# A nanobody against the nucleoside diphosphate kinase regulator of Pseudorhodobacter turbinis

The surface that this nanobody covers on the nucleoside diphosphate kinase regulator combines short helical stretches, an exposed loop and neighbouring strands, with hydrophobic side chains set among charged ones.

Target sequence: MPKIVIRKDEIIHVKTLTEGAMLRNPALADRMLEELGHARTVKSNPAPKNVVSIGNTVTYRDEATGQTNTVTLVYPEHADILRNRISIMTPVGVALFGLSVGAASYCDTRSDQRRLLTVIDVVPPSENESDNPL

Starting nanobody, 122 residues: QVQLVESGGGSVQPGGSLRLSCVVSGYTYYIYFMGWFRQVPGKGLEWVSGIDIDNGRTYYADSVKGRFTISQDNAKNTVYLQMNSLKPEDTAMYYCAALVFGTLRPENFDYWGKGTQVTVSS

Here is the predicted structure of the unmutated complex.
Amino acid sequence: MPKIVIRKDEIIHVKTLTEGAMLRNPALADRMLEELGHARTVKSNPAPKNVVSIGNTVTYRDEATGQTNTVTLVYPEHADILRNRISIMTPVGVALFGLSVGAASYCDTRSDQRRLLTVIDVVPPSENESDNPL
Amino acid sequence: QVQLVESGGGSVQPGGSLRLSCVVSGYTYYIYFMGWFRQVPGKGLEWVSGIDIDNGRTYYADSVKGRFTISQDNAKNTVYLQMNSLKPEDTAMYYCAALVFGTLRPENFDYWGKGTQVTVSS
Repeated sequence: MPKIVIRKDEIIHVKTLTEGAMLRNPALADRMLEELGHARTVKSNPAPKNVVSIGNTVTYRDEATGQTNTVTLVYPEHADILRNRISIMTPVGVALFGLSVGAASYCDTRSDQRRLLTVIDVVPPSENESDNPL
Repeated sequence: QVQLVESGGGSVQPGGSLRLSCVVSGYTYYIYFMGWFRQVPGKGLEWVSGIDIDNGRTYYADSVKGRFTISQDNAKNTVYLQMNSLKPEDTAMYYCAALVFGTLRPENFDYWGKGTQVTVSS
């Protein structure tokens, strides 16, 4: 799996969420801990370009179906499925987080099933977007 | 293996109430969104309501807003749909469904119950 990139301002929050998920979502939490253990940490300013970070809108391709989807990656409390705001602490969120454009990672949907997701594009939040919490 | 079992369906008069339950068993670790769908014979599947398991945010189709309330009891792995002020047009087979992967579309729901019938008539 590709080495993820994490912004310095994301580290503590993501680790806290991951630790909090160990009881209810141990497989998801274990996956995130593995990724964090090999992650490359970068400055939050300037934000890394073409990397899936919290607040970014991501277009990805499901390689099993060839279908593309566009979602905004957020913290769990701001998830809103009708607005395609997906929590980092979901199978899709964990698979995409920290990937660069063109990178792919597996999304575990069940213990016996994996989906390959490829990042096609990453768009940072617009300056004209107001009141969209992360 | 994940299983969803609905209960609580039945017959009521217009204006009546019913509470549906959906009990989830098996490996539930990847389920993050639960929903209710309904189907009237001869018509397509209609989304009714949903709930984000993590943050508790609830969602309703316009046709049921103000009358139906979705809730959860995570200790019992159960999702409820309280249906008040029932109308004849609410008559349908109601299905509970679980989302593991993808976005809010019926084809993305990975697990479905067998359904419970709700009939609203005089």

Numbering is sequential along each chain and follows no antibody scheme. All structures and binding changes here come from a model's predictions, not from measurement.

At the start, the binder's CDR2 lies along target residues P76 to L82, and its CDR1 meets the region around target A27 and P91. CDR3 reaches target I81, L82, V92 and the strands carrying T109 and R115. Each trial edits the parent sequence, meaning the best design so far.

## The three CDRs across the site

Trial 1. The binder with D52→T/Y59→L/L104→P/Y111→D is predicted to underperform the parent sequence by a wide margin. The model cannot place it reliably, so only the old contacts can be read. Binder Y59 hydrogen-bonds to target D80 and the I81 backbone, binder L104 rests on target I81 and L82, and binder Y111 lies against target R110. Binder D52 only grazes the target. Any of these edits could contribute to the loss.

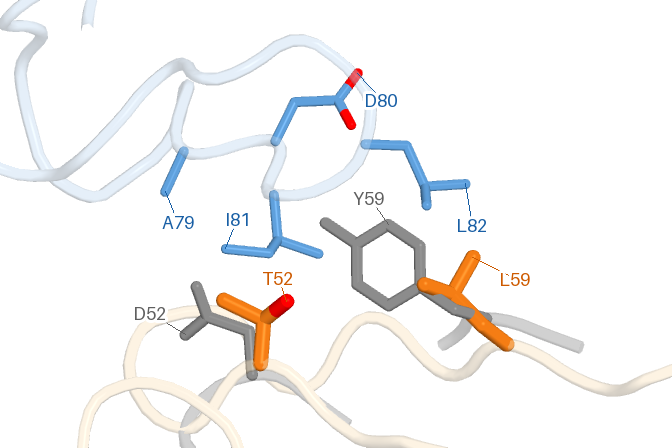
Y59→L and D52→T beside target A79, D80, I81 and L82, with old side chains gray, new ones orange and target residues blue. These views use one predicted model apiece and draw its polar contacts as dashes; the text follows the consensus of the predictions, so the two can differ.

Trial 2. For Y29→W/D54→Y/R57→Y/V100→H, predicted binding stays about level. Binder position 29 moves from target P26 to R24 and N25, and H100 adds target R110 to its T109 contact. The new tyrosines remove the salt bridges from binder D54 to target R24 and from binder R57 to target D80, and binder Y59 loses its bond to the target I81 backbone. New packing, including binder Y54 on target P76 and E77, may compensate. The parent sequence is retained.

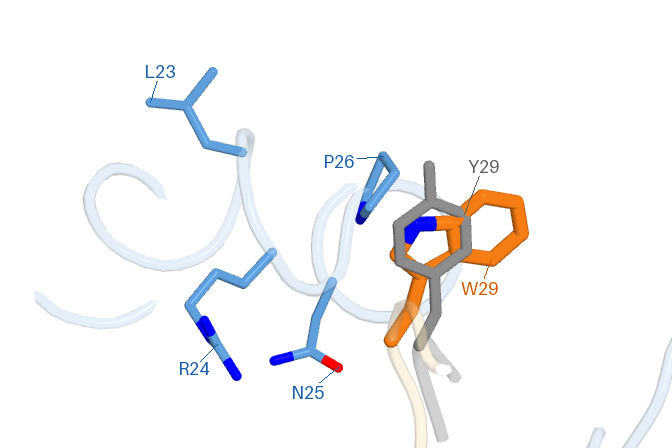
Y29→W near target L23, R24, N25 and P26.

Trial 3. Carrying Y29→F/Y30→F/F33→Y/N55→S, the modelled complex appears less stable than that of the parent sequence. Binder F29 hardly reaches the target, and F30 keeps target P91 but gives up A27 and D108. Binder Y33 still meets target I81. The shorter S55 bonds to the backbone of target A79 but no longer to that of P76, and binder D52 now sits close to the like charge of target D80. These changes plausibly add up, though none is isolated.

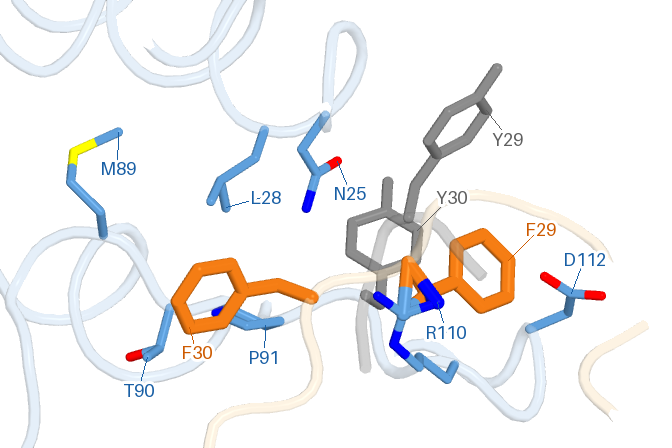
Y30→F and Y29→F among target N25, L28, M89, T90, P91, R110 and D112.

## CDR3 and the patch around target I81 and V92

Trial 4. Y59→L/G102→L/L104→Q/R105→L probably leaves the binder holding the target far less tightly, and no dependable pose is predicted. The binder again gives up the hydrogen-bonding Y59, while a polar glutamine replaces L104 against target I81 and L82. A bulky leucine also replaces G102, which only brushes target V92. Binder R105 has no consistent contact to lose.

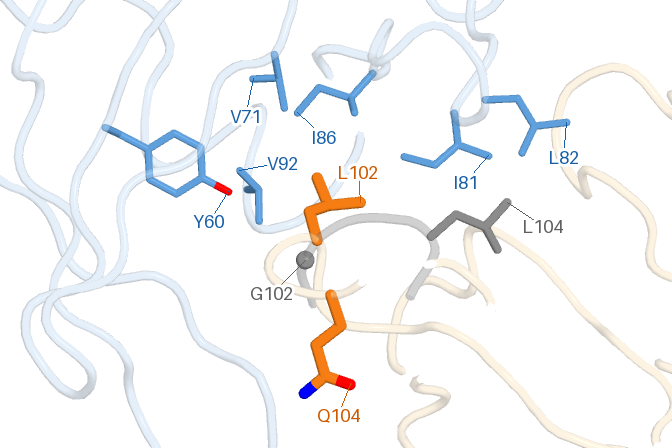
G102→L and L104→Q with target Y60, V71, I81, L82, I86 and V92.

Trial 5. The binder with I53→P/F101→A/L104→V/R105→G is expected to fall far below the parent sequence. Its placement is uncertain. In the parent sequence, binder F101 lies among target D62, V92, C107, T109, R115 and L117, a space that alanine could hardly fill. Valine shortens binder position 104, and the proline and glycine may alter loop shape, so the cause stays open.

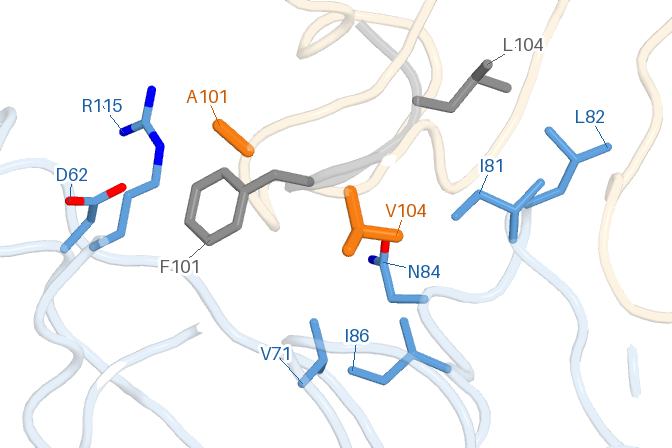
F101→A and L104→V with target D62, V71, I81, L82, N84, I86 and R115.

## The face from target T90 to S111

Trial 6. For D110→T, the predicted direction of binding is upward. Binder D110 has no lasting target contact, whereas the threonine packs against target R110. Binder Y29 also gains contact with target R110 and S111. An aspartate might seem the natural partner for arginine, but it forms no salt bridge here, and a small neutral side chain apparently fits better. The edit enters the parent sequence.

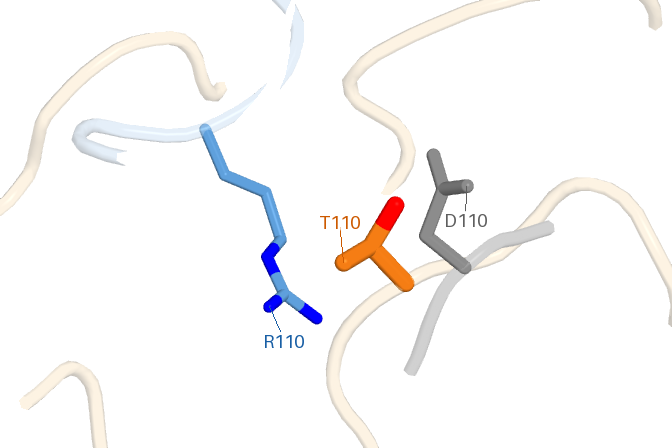
D110→T in the binder beside the target's R110.

Trial 7. Carrying Y32→W/F101→I, the complex is computed to be more stable than with the parent sequence. Binder position 32 keeps target T90 and exchanges P91 for I81. Binder I101 keeps target V92, T109 and R115, trading C107 for L117. A branched aliphatic side chain can evidently stand in for the ring, although the gain could come from either edit. Both are carried forward.

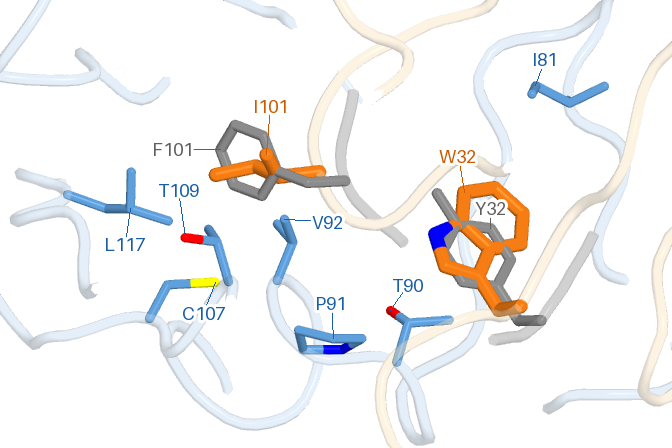
F101→I and Y32→W with target I81, T90, P91, V92, C107, T109 and L117.

Trial 8. Probably, Y30→F/W32→H/F33→Y/V100→G leaves the binder gripping the target more tightly in the model. Binder position 30 leaves target A27 and P91 to lie along D108 through S111. Binder Y27 and Y29 pick up target A27, and Y29 also reaches L28. Binder H32 keeps only target T90, Y33 stays on I81, and G100 gives up the valine's packing on P91 and T109.

The smaller residues may allow CDR1 to settle differently. Y30→F and F33→Y also appear in the weaker variant of trial 3, so their value may depend on their neighbours. All four edits join the parent sequence.

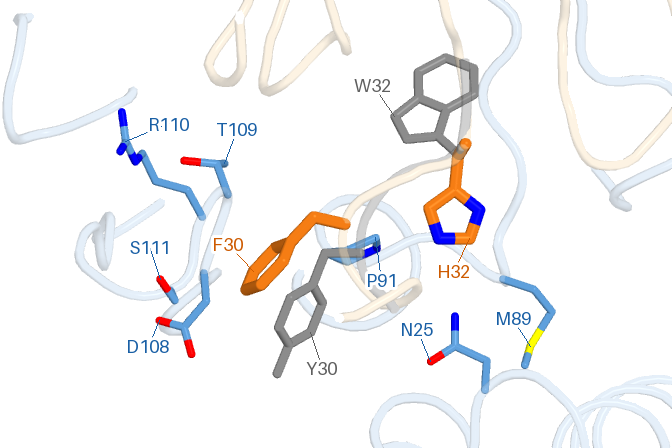
Y30→F and W32→H with target N25, M89, P91, D108, T109, R110 and S111.

## Around the target's D80 to L82 loop

Trial 9. The binder with L104→V/N108→T is predicted to do far worse than the parent sequence, and it finds no trustworthy pose. Binder N108 makes no stable contact, while L104 covers target I81 and L82. The shorter reach of valine is therefore the likelier cause, though the edits are not separated.

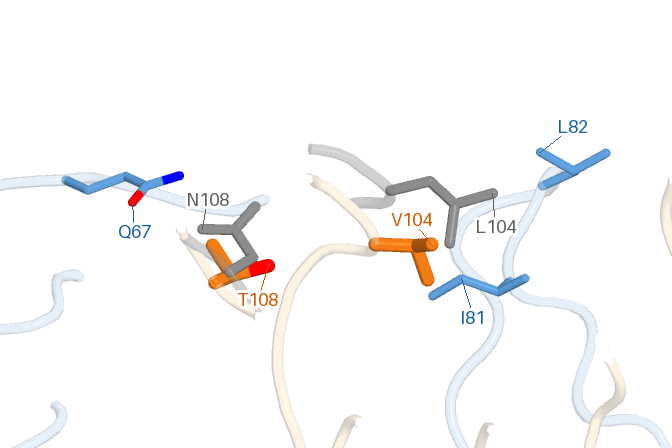
L104→V and N108→T, with the variant laid onto the earlier design's pose beside target Q67, I81 and L82.

Trial 10. With Y59→F, predicted binding turns sharply downward. The model no longer settles on a pose, although the binder loses only a hydroxyl. The tyrosine both packs along target D80 to L82 and hydrogen-bonds to D80 and the I81 backbone. Phenylalanine keeps the ring but has no side-chain group for such bonds, which suggests that the hydroxyl anchors the binder. The Y59→L variants fit this reading.

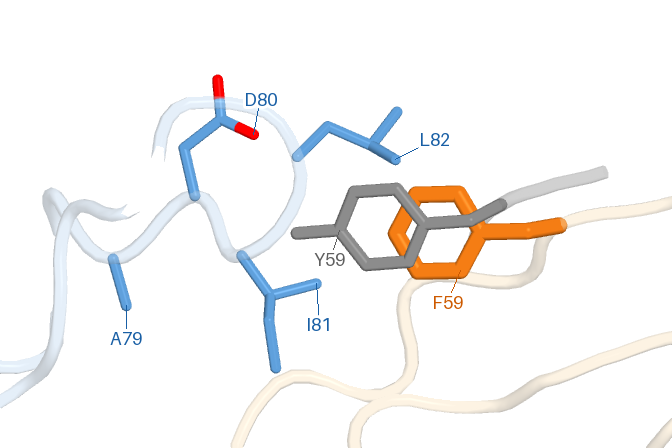
Y59→F beside target A79, D80, I81 and L82.

Trial 11. Carrying G102→A, the predicted complex appears much less stable than that of the parent sequence. The binder's glycine skims target Y60, N69 and I81, while the alanine packs against target I86 and V92. The new contacts do not explain the loss. The loop may need glycine's backbone freedom or lack of bulk, which would also fit G102→L in trial 4.

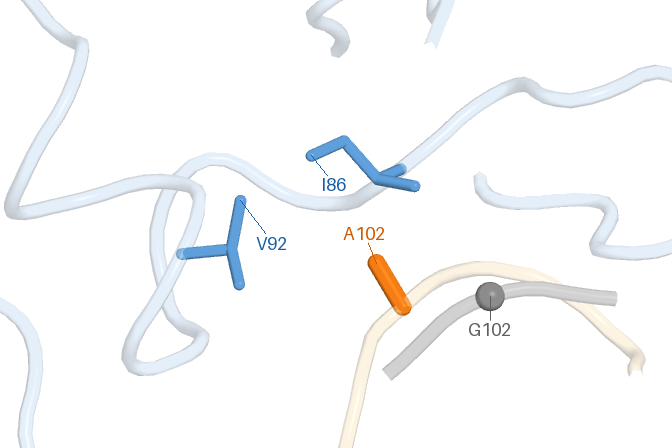
G102→A near target I86 and V92, with the old binder laid onto the new pose.

## The target's helical edges and neighbouring contacts

Trial 12. N55→V probably leaves the binder far more loosely attached, by the model's estimate. Binder N55 hydrogen-bonds to the backbone of target P76 and A79 and packs against E77, whereas valine merely leans on P76. Binder Y59 also swaps its bond to target D80 for one to the A79 backbone, and binder Y27 and Y29 lose target A27 and P91, respectively. The amide seems to position more than its own loop.

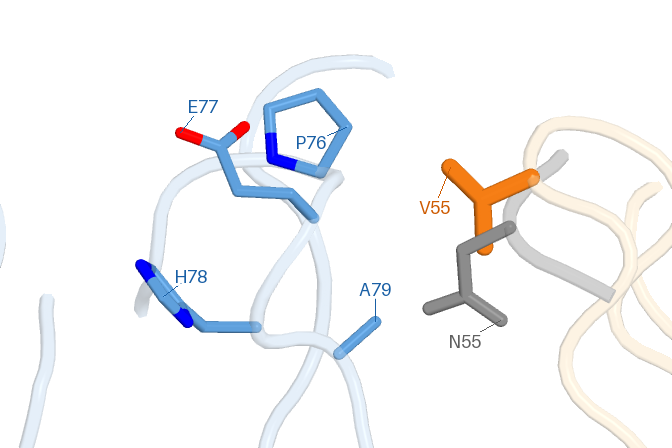
N55→V beside target P76, E77, H78 and A79.

Trial 13. The binder with Y29→L is expected to trail the parent sequence by a long way. The tyrosine spans target A27, L28 and P91, but leucine meets only N25. Binder Y27 loses target A27, and binder T110 and Y111 lose their bonds to the backbone of target T109 and S111. A large aromatic side chain appears to brace this side of the interface, consistent with tryptophan being tolerated in trial 2.

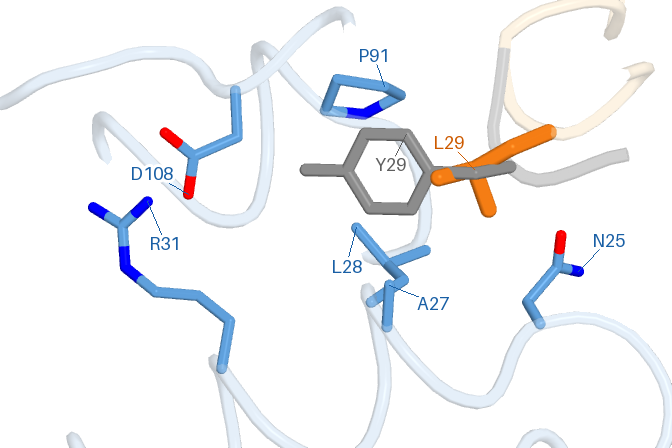
Y29→L with target N25, A27, L28, R31, P91 and D108.

Trial 14. For N55→V/N108→H, the computed direction of binding is steeply downward. Binder V55 again loses the bonds to the backbone of target P76 and A79, and binder Y59 again lets go of target D80. Binder H108 only grazes target Q67 and N69. Since N55→V alone gives a large drop, it is enough to account for this one.

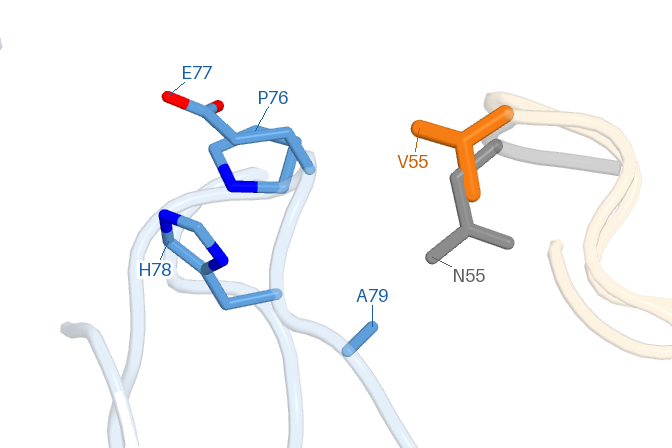
N55→V, here accompanied by a second edit, near target P76, E77, H78 and A79.

Trial 15. Carrying H32→Y/N55→G/G100→F/I101→A, the modelled complex appears far less stable, and the binder shifts on the target. Binder Y32 adds target P91, and F100 reaches target C107, T109 and R115. However, binder G55 makes no steady contact, A101 retains only faint contact with target Y60 and V92, and R57 stops packing on target D80. The added rings apparently cannot make up for these losses.

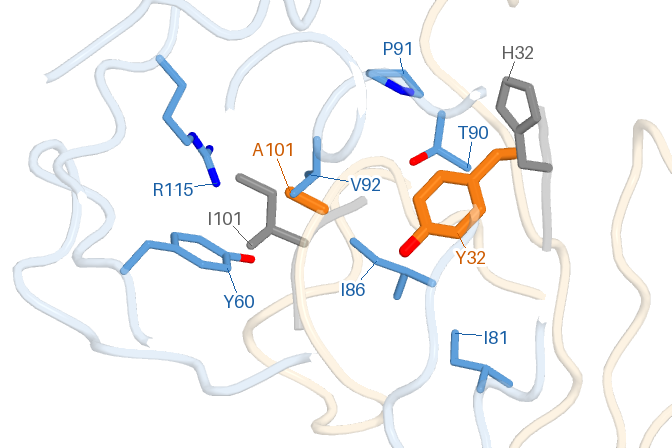
I101→A and H32→Y with target Y60, I81, I86, T90, P91, V92 and R115.

## The interface as a whole

The best design is the one from trial 8, which differs from the start by Y30→F/Y32→H/F33→Y/V100→G/F101→I/D110→T. It is predicted to bind far better than the starting nanobody, with a confidently modelled interface.

Final sequence: QVQLVESGGGSVQPGGSLRLSCVVSGYTYFIHYMGWFRQVPGKGLEWVSGIDIDNGRTYYADSVKGRFTISQDNAKNTVYLQMNSLKPEDTAMYYCAALGIGTLRPENFTYWGKGTQVTVSS

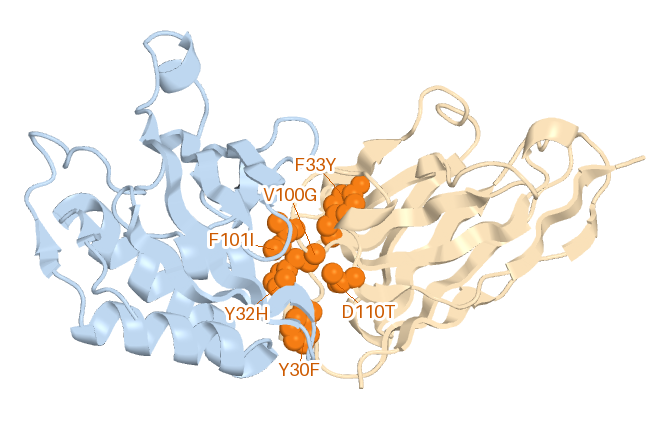
The final complex, with the target pale blue, the binder pale orange and side chains that differ from the start as orange spheres.

The predictions favor a binder that hydrogen-bonds to the target's P76 to I81 stretch through N55 and Y59, and bridges target A27, L28 and P91 with the aromatic Y29. In CDR3 they favor glycine at 102 and a small neutral threonine at 110, near target T109 and R110. Single edits support each of these choices.

Combined edits suggest a substantial hydrophobic residue at binder position 101 against target V92, T109 and R115, and leucine at 104 over target I81 and L82. Binder F30 along target D108 to S111 is favored in the company of H32, Y33 and G100.

The predictions argue against removing the hydroxyl at binder position 59 or the amide at 55, putting leucine at 29, adding a side chain at 102, or, less certainly, shrinking 104 or cutting 101 back to alanine. On this surface, extra hydrophobic contact does not appear to replace a well-placed hydrogen bond.